# Designing a nanobody against RRP4

The target is exosome complex component RRP4 homolog (RRP4) from Arabidopsis thaliana.

Target sequence: MVMRKLQLPLSQTQKVRFERAIERLQSLSSSANSDASVIVTDSIPVNHDDAFLKGHGTSEVDGELLATVCGVVERVDKLVYVRTLRARYKPEVGDIVVGRVIEVAQKRWRVELNFNQDGVLMLSSMNMPDGIQRRRTSVDELNMRNIFVEHDVVCAEVRNFQHDGSLQLQARSQKYGKLEKGQLLKVDPYLVKRSKHHFHYVESLGIDLIIGCNGFIWVGEHVEVRDPMAIDDQKDEEMISSSSTGKEQSHIPLETRQTICRIGNAIRVLSNLGFTVTLEVIMETVNLSNSKNIDIHDMLGSEFHVVVAENEAERRRTKRKK

Starting nanobody, numbered sequentially along the chain: QVQLVESGGGLVQAGGSLRLSCAASGRTFSYYGMAWFRRAPGKEREFVAAITWSGDSTFYTDSVKGRFTISRDHAKNTVSLQMNSLRPEDTAVYYCAAQSYWLFDYDEYDYWGQGTRVTVSA

Co-folded model of the target and the binder:
């Protein structure tokens, strides 16, 4: 069994800084690690006299095996790896999820959600792309590929569980549907907490952020959503016209693309470190990258991971002092 | 600045195989979206295959699905296109391209290579 490896090379000074930050985070936690639990840079005991195979979430530095992710150490024969907790999504009805279409089937789409089975979005369970409520016809069934095709990213809500274990989705609000021209980030579901607010508009940057309960997160250029309650008499045509021109251009301003990528890289760093992913923490990480003059292309490097870990330890210490 | 250099083109008989390689210079390669395009004589440039920066997603045009495989090697800063079961209609100049601020469903690429010629004889 081969586990995916995620490793960060650290210099000696970076290792000391990182270990210090992680020790602070451990000391601020009210709960001790369980027997097999580790956080990044924890030493994983191994028999140095025997060969061992390094698995996911481990790295060997100076003859020590270190955790590079948070989770539970598992040992299979000579393989040592770290399994992240709750690697699969555990659905609840009403969850906001983000997924990727994997099949266009008769009257339905199958959607990948990092669950034991795929999500199923029925044609009858969504609004048509024009926003007009109507009965679905046989023509609509033939034109399903005009709505979603394989690889499309979609936002939906968990409606129900089927007896066969599949997950029934719905998208009957204008805030659900196809997501275009952005980034899909896949983090472990336990890093996302269910809350009242999974749709975020960062107005100062013109960015939409959708934090799916399944650990799939979307970052993209802001798209105006038609809200029937927000439509008034004079603005309806102007607002509808703006929304209906979503295919007008393939070009996104350079500054917007850079912002999306910086936010995406912030989420990737937080995920690699095993930190809970919230709008607040994401934006603090983005701001940190700017204040440290870390280029977007360098954010996934070892130094920025250390900087983020140090910042989180300080942030939690400050909150604890109230 | 990123510079992209393609290699591995040449003449091959129908049914044969070639492996194209694209070497990148510069420090921005490791998380770029990478793609292969091709231009057949008298035709416009068309998309062939793409791979995300992490390597976790690949995309192919319908005419090459199952025959071509895109892959990347971060240690060597390369992206490769394994082309199997080649057909005469695959004859084209193949271009490597990179999108430095990769976005899903966004088709503008910032950097392009010079191209490598592939000729498939009947």
């Amino acid at each position: 069994m081969v586990m995916r490896k995620l490793q960060l090379p650290l210099s000696q000074t970076q290792k000391v800084r990182f270990e210090r930050a992680i020790e602070r985070l451990q000391s601020l936690s009210s709960s001790a690690n369980s027997d097999a639990s580790v956080i990044v840079t924890d030493s994983i005991p191994v028999n140095h006299d025997d060969a061992f195979l390094k698995g996911h979430g481990t790295s060997e530095v100076d003859g020590e095996l270190l955790a590079t992710v948070c989770g539970v150490v598992e040992r299979v024969d000579k393989l040592v790896y770290v399994r992240t907790l709750r690697a699969r999504y555990k659905p609840e009805v009403g969850d906001i999820v983000v997924g990727r279409v994997i099949e266009v089937a008769q009257k339905r789409w199958r959607v990948e959600l990092n669950f034991n089975q795929d999500g199923v979005l029925m044609l009858s369970s969504m609004n048509m792309p024009d926003g007009i409520q109507r009965r679905r016809t046989s023509v609509d069934e033939l034109n399903m590929r005009n709505i979603f095709v394989e690889h499309d990213v979609v936002c939906a809500e968990v409606r129900n569980f089927q007896h066969d274990g599949s997950l029934q989705l719905q998208a009957r609000s204008q805030k659900y549907g196809k997501l275009e021209k952005g980034q899909l980030l896949k983090v472990d579901p336990y890093l996302v907490k269910r809350s009242k607010h999974h749709f975020h508009y960062v107005e100062s940057l013109g960015i939409d952020l959708i934090i799916g309960c399944n650990g799939f997160i979307w970052v993209g250029e802001h798209v105006e959503v038609r809200d029937p309650m927000a439509i008034d008499d004079q603005k309806d045509e102007e607002m509808i016209s703006s929304s209906s021109t979503g295919k007008e251009q393939s070009h996104i301003p350079l500054e917007t693309r850079q912002t999306i990528c910086r936010i995406g890289n912030a989420i990737r760093v937080l995920s690699n470190l095993g930190f809970t992913v919230t709008l607040e923490v994401i934006m603090e990480t983005v701001n940190l990258s700017n204040s440290k003059n870390i280029d977007i292309h360098d954010m996934l490097g070892s130094e920025f991971h250390v900087v983020v870990a140090e910042n989180e330890a300080e942030r939690r210490r400050t909150k604890r002092k109230k | 600045q990123v510079q992209l250099v393609e290699s591995g083109g040449g003449l091959v008989q129908a049914g044969g195989s070639l492996r194209l390689s694209c070497a990148a210079s510069g420090r921005t390669f490791s998380y770029y979206g990478m793609a292969w395009f091709r231009r057949a004589p008298g035709k416009e440039r068309e998309f062939v295959a793409a791979i995300t920066w992490s390597g976790d997603s690949t995309f192919y045009t319908d005419s090459v699905k199952g025959r071509f495989t895109i892959s990347r090697d971060h240690a060597k800063n390369t992206v490769s296109l394994q082309m199997n079961s080649l057909r005469p209609e695959d004859t084209a100049v193949y271009y490597c391209a990179a999108q430095s601020y990769w976005l899903f469903d966004y088709d503008e690429y910032d950097y392009w290579g010079q191209g490598t010629r592939v000729t498939v004889s009947a």

All structures and binding outcomes here are computed, not measured.

## 1. Y106N

In the binder's CDR3 loop, Tyr106 rests against target Ser250, His251, Ile252 and Arg257 and hydrogen-bonds to the Ile252 backbone. What does Y106N do?

Result: The variant underperforms in silico, so the starting design remains the incumbent, the best so far. No reliable binding pose emerges, perhaps because asparagine cannot match the ring's reach and surface.

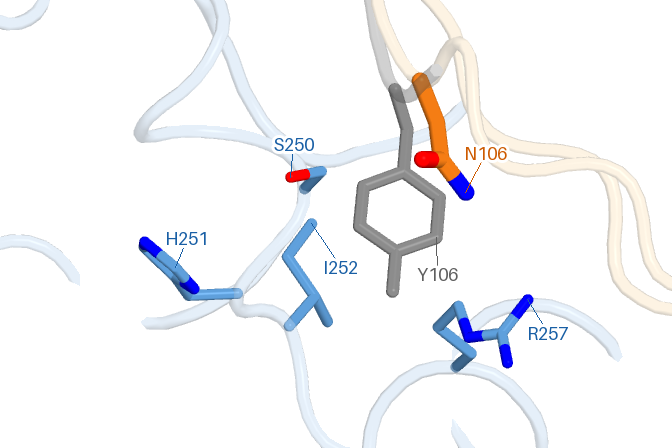
Y106N, old side chain gray and new orange, with target Ser250, His251, Ile252 and Arg257 in blue. These views use one predicted model apiece and draw its polar contacts as dashes; some don't hold up in repeat predictions, and the text doesn't count them.

## 2. Y106P + D107S

What if that tyrosine becomes proline while binder Asp107, which grazes target Ser250, becomes serine?

Result: The pair is predicted to be damaging and is dropped. The pose is again uncertain, and losing Tyr106 is the likely common cause.

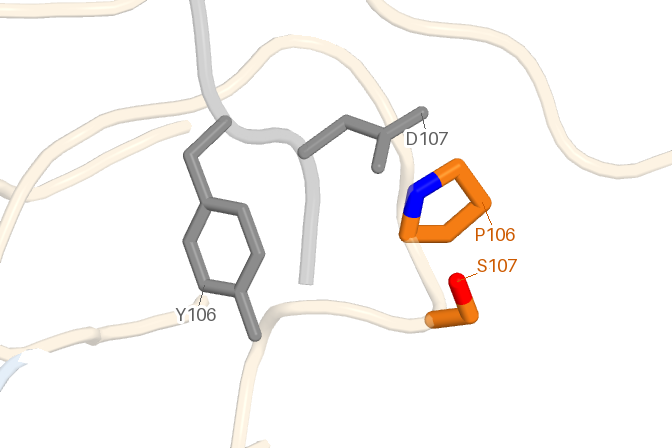
Y106P + D107S, with the old binder laid onto the new pose and no target residue near enough to draw.

## 3. T52S + W53D + S100P

Binder Thr52 has no lasting contact, Trp53 leans on target Arg268 and Leu300, and binder Ser100 brushes target His297. How does swapping all three fare?

Result: The variant outperforms by a wide margin in silico and becomes the incumbent. Pro100 meets target Leu254, and its backbone hydrogen-bonds to target Arg257, while Ser52 and Asp53 find no steady partner. A better-seated CDR3 or removal of the bulky tryptophan may help, but no swap is isolated.

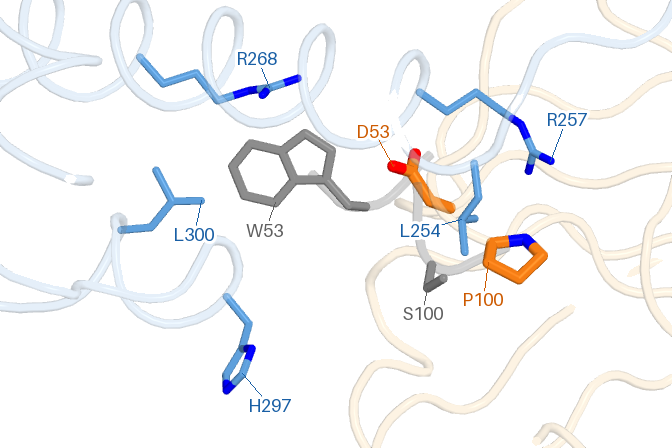
S100P + W53D with target Leu254, Arg257, Arg268, His297 and Leu300.

## 4. T28M + Y31Q + F104L + Y106V

Binder Thr28 and Tyr31 touch target His297, and Tyr31 hydrogen-bonds to target Asn265 and the Ile296 backbone. Binder Phe104 lies against target Asp152, Val153 and Trp218, while Tyr106 hydrogen-bonds to target His251 and Ile252. What follows from replacing all four?

Result: The set is predicted to be severely damaging, and the incumbent stays. Gln31 and Val106 lose the tyrosines' hydrogen bonds, Met28 only skims His297, and Leu104 keeps most of its predecessor's contacts. New polar contacts from binder Arg27 and Ser30 apparently cannot make up for the missing rings.

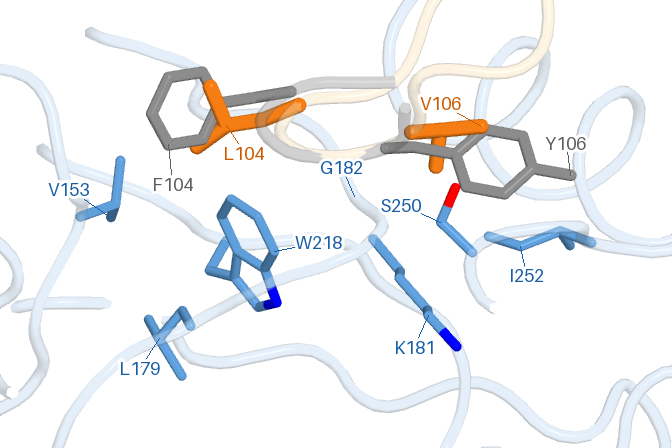
F104L + Y106V with target Val153, Lys181, Gly182, Trp218 and Ile252.

## 5. Y31S + Y101W + Y106W

Binder Tyr101 nestles among the target's helical residues Leu254, Arg257, Gln258, Cys261 and Ile296. What happens when it and the hydrogen-bonding Tyr106 become tryptophans, and Tyr31 becomes serine?

Result: The variant underperforms heavily in silico and is discarded. With no dependable pose, contacts cannot explain the loss, though the larger rings may fit poorly.

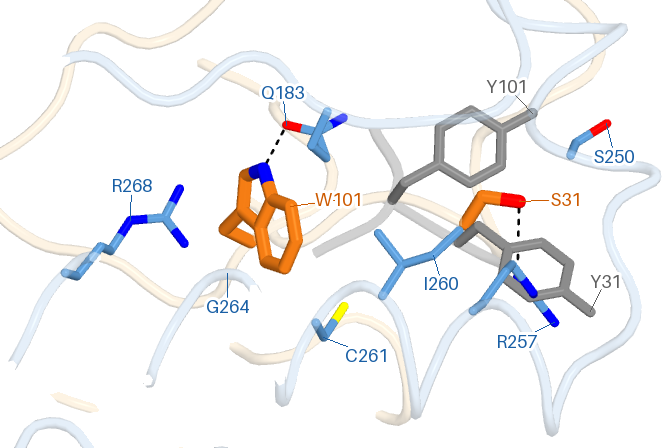
Y101W + Y31S, with the old binder laid onto the new pose, near target Arg257, Ile260, Cys261 and Arg268.

## 6. S30R + F59Y + D105G + D107S + Y111S

Binder Asp105 sits near target Asp152 and Glu180, while the other four residues lack stable target contacts. How do these five swaps compare with the incumbent?

Result: Together they are predicted to be advantageous, and all are carried forward. Gly105 takes a negative charge away from acidic neighbours, plausibly easing repulsion. Binder Tyr59 and Ser57 now touch target His151, and Ser57 hydrogen-bonds to target Arg100, so the credit may be shared.

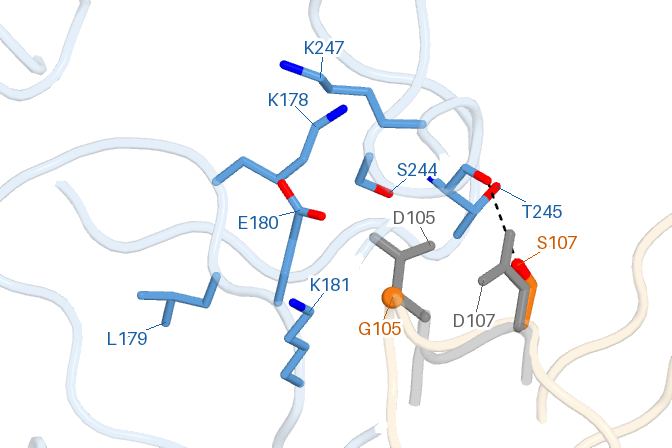
D105G + D107S with target Lys178, Leu179, Glu180 and Lys181.

## 7. R30S + Y31H + S57Y

Binder Arg30 has no regular partner, Tyr31 contacts target Cys261, Asn265 and His297, and binder Ser57 engages target Arg100 and His151. What do these swaps change?

Result: They are predicted to be tolerated, without displacing the incumbent. His31 retains only His297, and Tyr57 lies against Arg100 and His151 without serine's hydrogen bond. The effects may be small or may cancel.

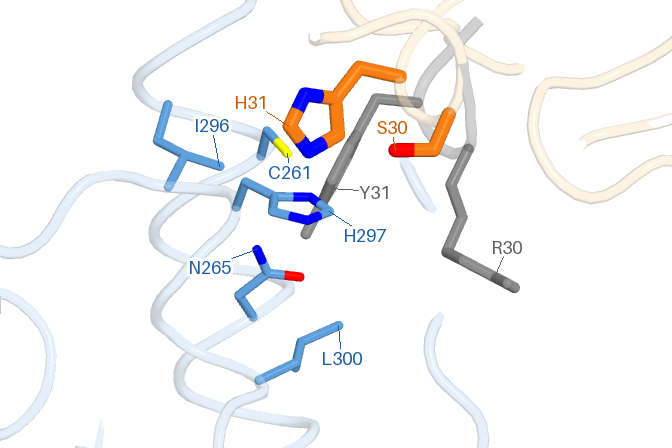
Y31H + R30S with target Cys261, Asn265, Ile296 and His297.

## 8. F104Y

Binder Phe104 is now surrounded by target Arg100, Val153, Gln183, Leu184 and Trp218, and pairs backbone to backbone with target Lys181 and Gly182. What does adding a hydroxyl do?

Result: The variant draws level in silico, so phenylalanine stays. Tyr104 preserves the backbone hydrogen bonds and most of the packing, suggesting that either ring suits this largely hydrophobic patch.

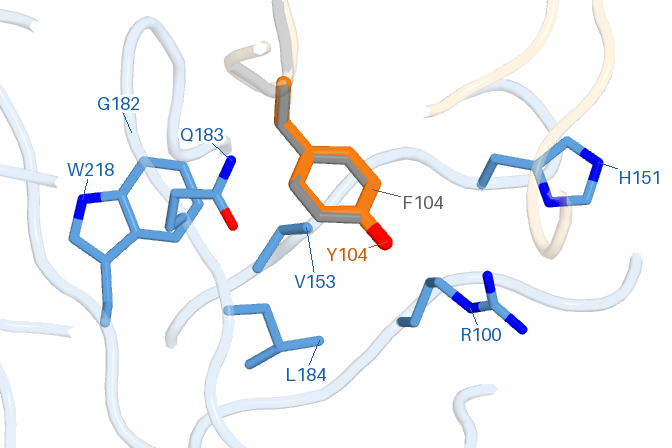
F104Y with target Arg100, Val153, Gly182, Leu184 and Trp218.

## 9. S57Y + P100A

Binder Ser57 hydrogen-bonds to target Arg100, while binder Pro100 touches target Leu254 and bonds through its backbone to target Arg257. How do tyrosine and alanine fare here?

Result: This variant outperforms the incumbent in silico and replaces it. Tyr57 lies against target Arg100 and His151, and Ala100 gives up Leu254 but keeps the backbone bond. The broad ring may suit those flat side chains, or alanine may relax the loop. S57Y brings no net gain in variant 7, so its own share is unclear.

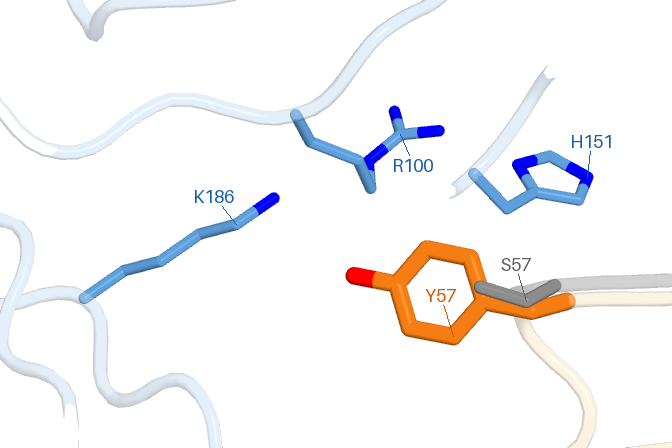
S57Y with target Arg100, His151 and Lys186.

## 10. R30S + D56E

Neither Arg30 nor Asp56 of the binder consistently reaches the target. What comes of shortening one and lengthening the other?

Result: The pair is predicted to be tolerated but is not adopted. Ser30 remains unengaged and Glu56 only grazes target Lys186, probably too lightly to matter.

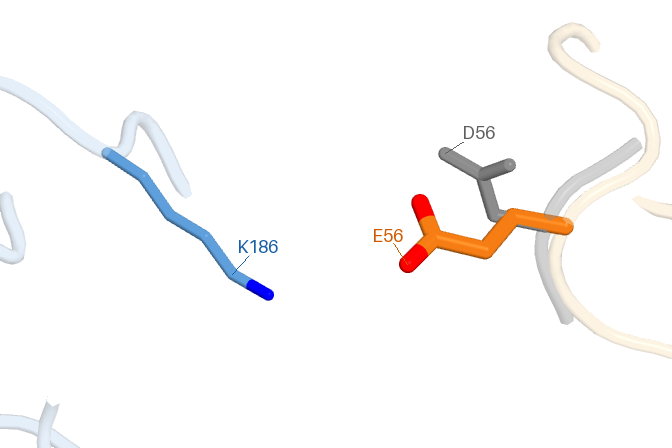
D56E with target Lys186.

## 11. R30S + D53E + A100P

Binder Arg30 and Asp53 have no firm contacts, and the Ala100 backbone bonds to target Arg257. Where does this combination land?

Result: It underperforms sharply in silico, leaving the incumbent in place. Pro100 keeps the backbone bond and Glu53 gains a salt bridge to target Arg268. However, binder Tyr31, Tyr57 and Tyr101 lose interactions with target Cys261, His151 and His297, respectively. The new bridge or the stiffer loop may shift the binder away from better contacts.

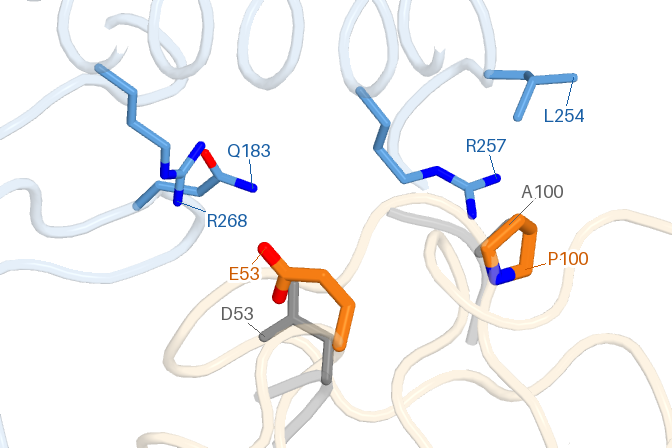
A100P + D53E with target Gln183, Leu254, Arg257 and Arg268.

## 12. Y59S

Binder Tyr59 leans on target His151. What is the effect of serine here?

Result: The swap is predicted to be tolerated, and the incumbent stands. Ser59 loses the His151 contact, which suggests this ring is dispensable, at least with binder Tyr57 present.

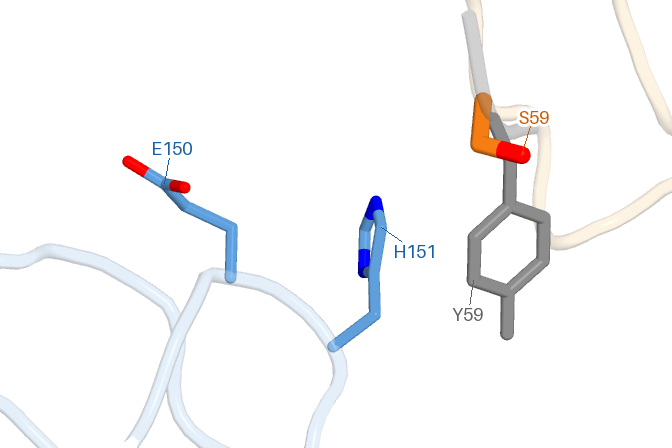
Y59S with target Glu150 and His151.

## 13. D56E + A100P + S111H

Binder Asp56 and Ser111 lack steady partners, while Ala100 has its backbone bond to target Arg257. What do these swaps do together?

Result: The variant underperforms slightly in silico and is set aside. Glu56 forms a salt bridge with target Lys186, Pro100 keeps the backbone bond, and His111 stays unengaged. Binder Glu108 loses its packing against target His251, but it also does so in the neutral setting of other loop changes, so the contacts offer no clear explanation. Proline may suit this loop less well than alanine.

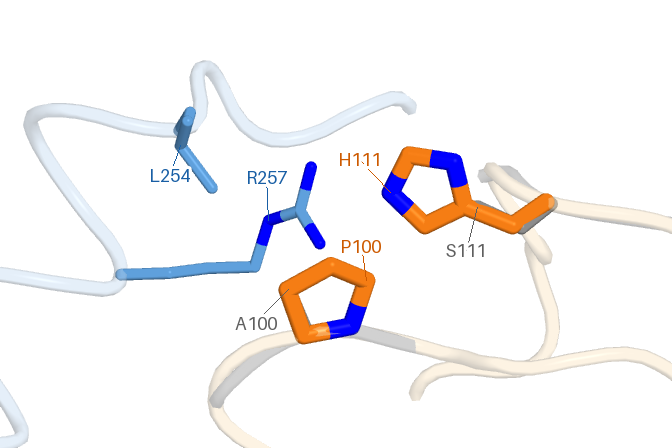
A100P + S111H with target Leu254 and Arg257.

## 14. R30S + A100Q

What if binder Ala100, bonded through its backbone to target Arg257, becomes glutamine while the unengaged Arg30 becomes serine?

Result: The variant matches the incumbent in silico and is not kept. Gln100 retains the bond and reaches target Leu254, while binder Glu108 loses its packing against target His251. A bond made by the backbone plausibly leaves some freedom in the side chain.

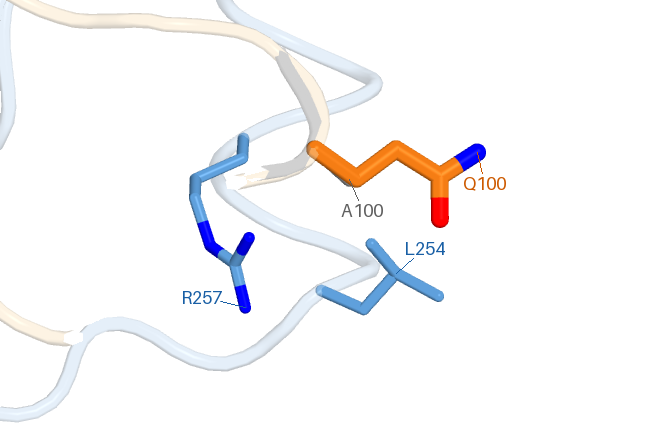
A100Q with target Leu254 and Arg257.

## What the predictions favor

The best design is variant 9, which far outperforms the start in silico and has a confidently predicted interface. It carries S30R + T52S + W53D + S57Y + F59Y + S100A + D105G + D107S + Y111S.

Final sequence: QVQLVESGGGLVQAGGSLRLSCAASGRTFRYYGMAWFRRAPGKEREFVAAISDSGDYTYYTDSVKGRFTISRDHAKNTVSLQMNSLRPEDTAVYYCAAQAYWLFGYSEYDSWGQGTRVTVSA

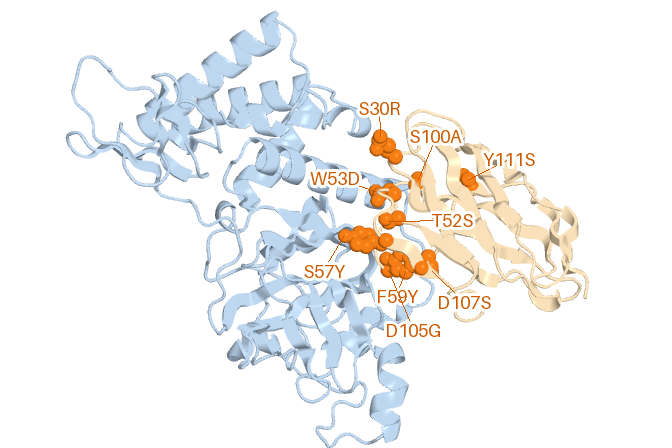
The final complex, target pale blue and binder pale orange, with side chains that differ from the start as orange spheres.

The binder's CDR3 carries most of the modelled interface. The predictions favor Tyr101 against the target's helices, hydrophobic Leu103 beside target Ile260, and phenylalanine or tyrosine at 104 against target Val153 and Trp218. They also favor Tyr106, which combines packing and hydrogen bonding at target His251 and Ile252. Target Arg257 takes a salt bridge from binder Asp110 and a backbone hydrogen bond from binder position 100, where alanine or glutamine serves.

Outside CDR3, the favored design sets Tyr31 against target Asn265 and His297, and Tyr57 against target Arg100 and His151. Binder positions 30, 56 and 59 appear permissive.

The predictions argue against replacing Tyr106 or changing several interface aromatics at once. More tentatively, since these swaps come in groups, they favor glycine over an acid at binder position 105, aspartate over tryptophan or glutamate at 53, and alanine over proline at 100. They give no support to adding a peripheral salt bridge at the expense of the existing aromatic contacts.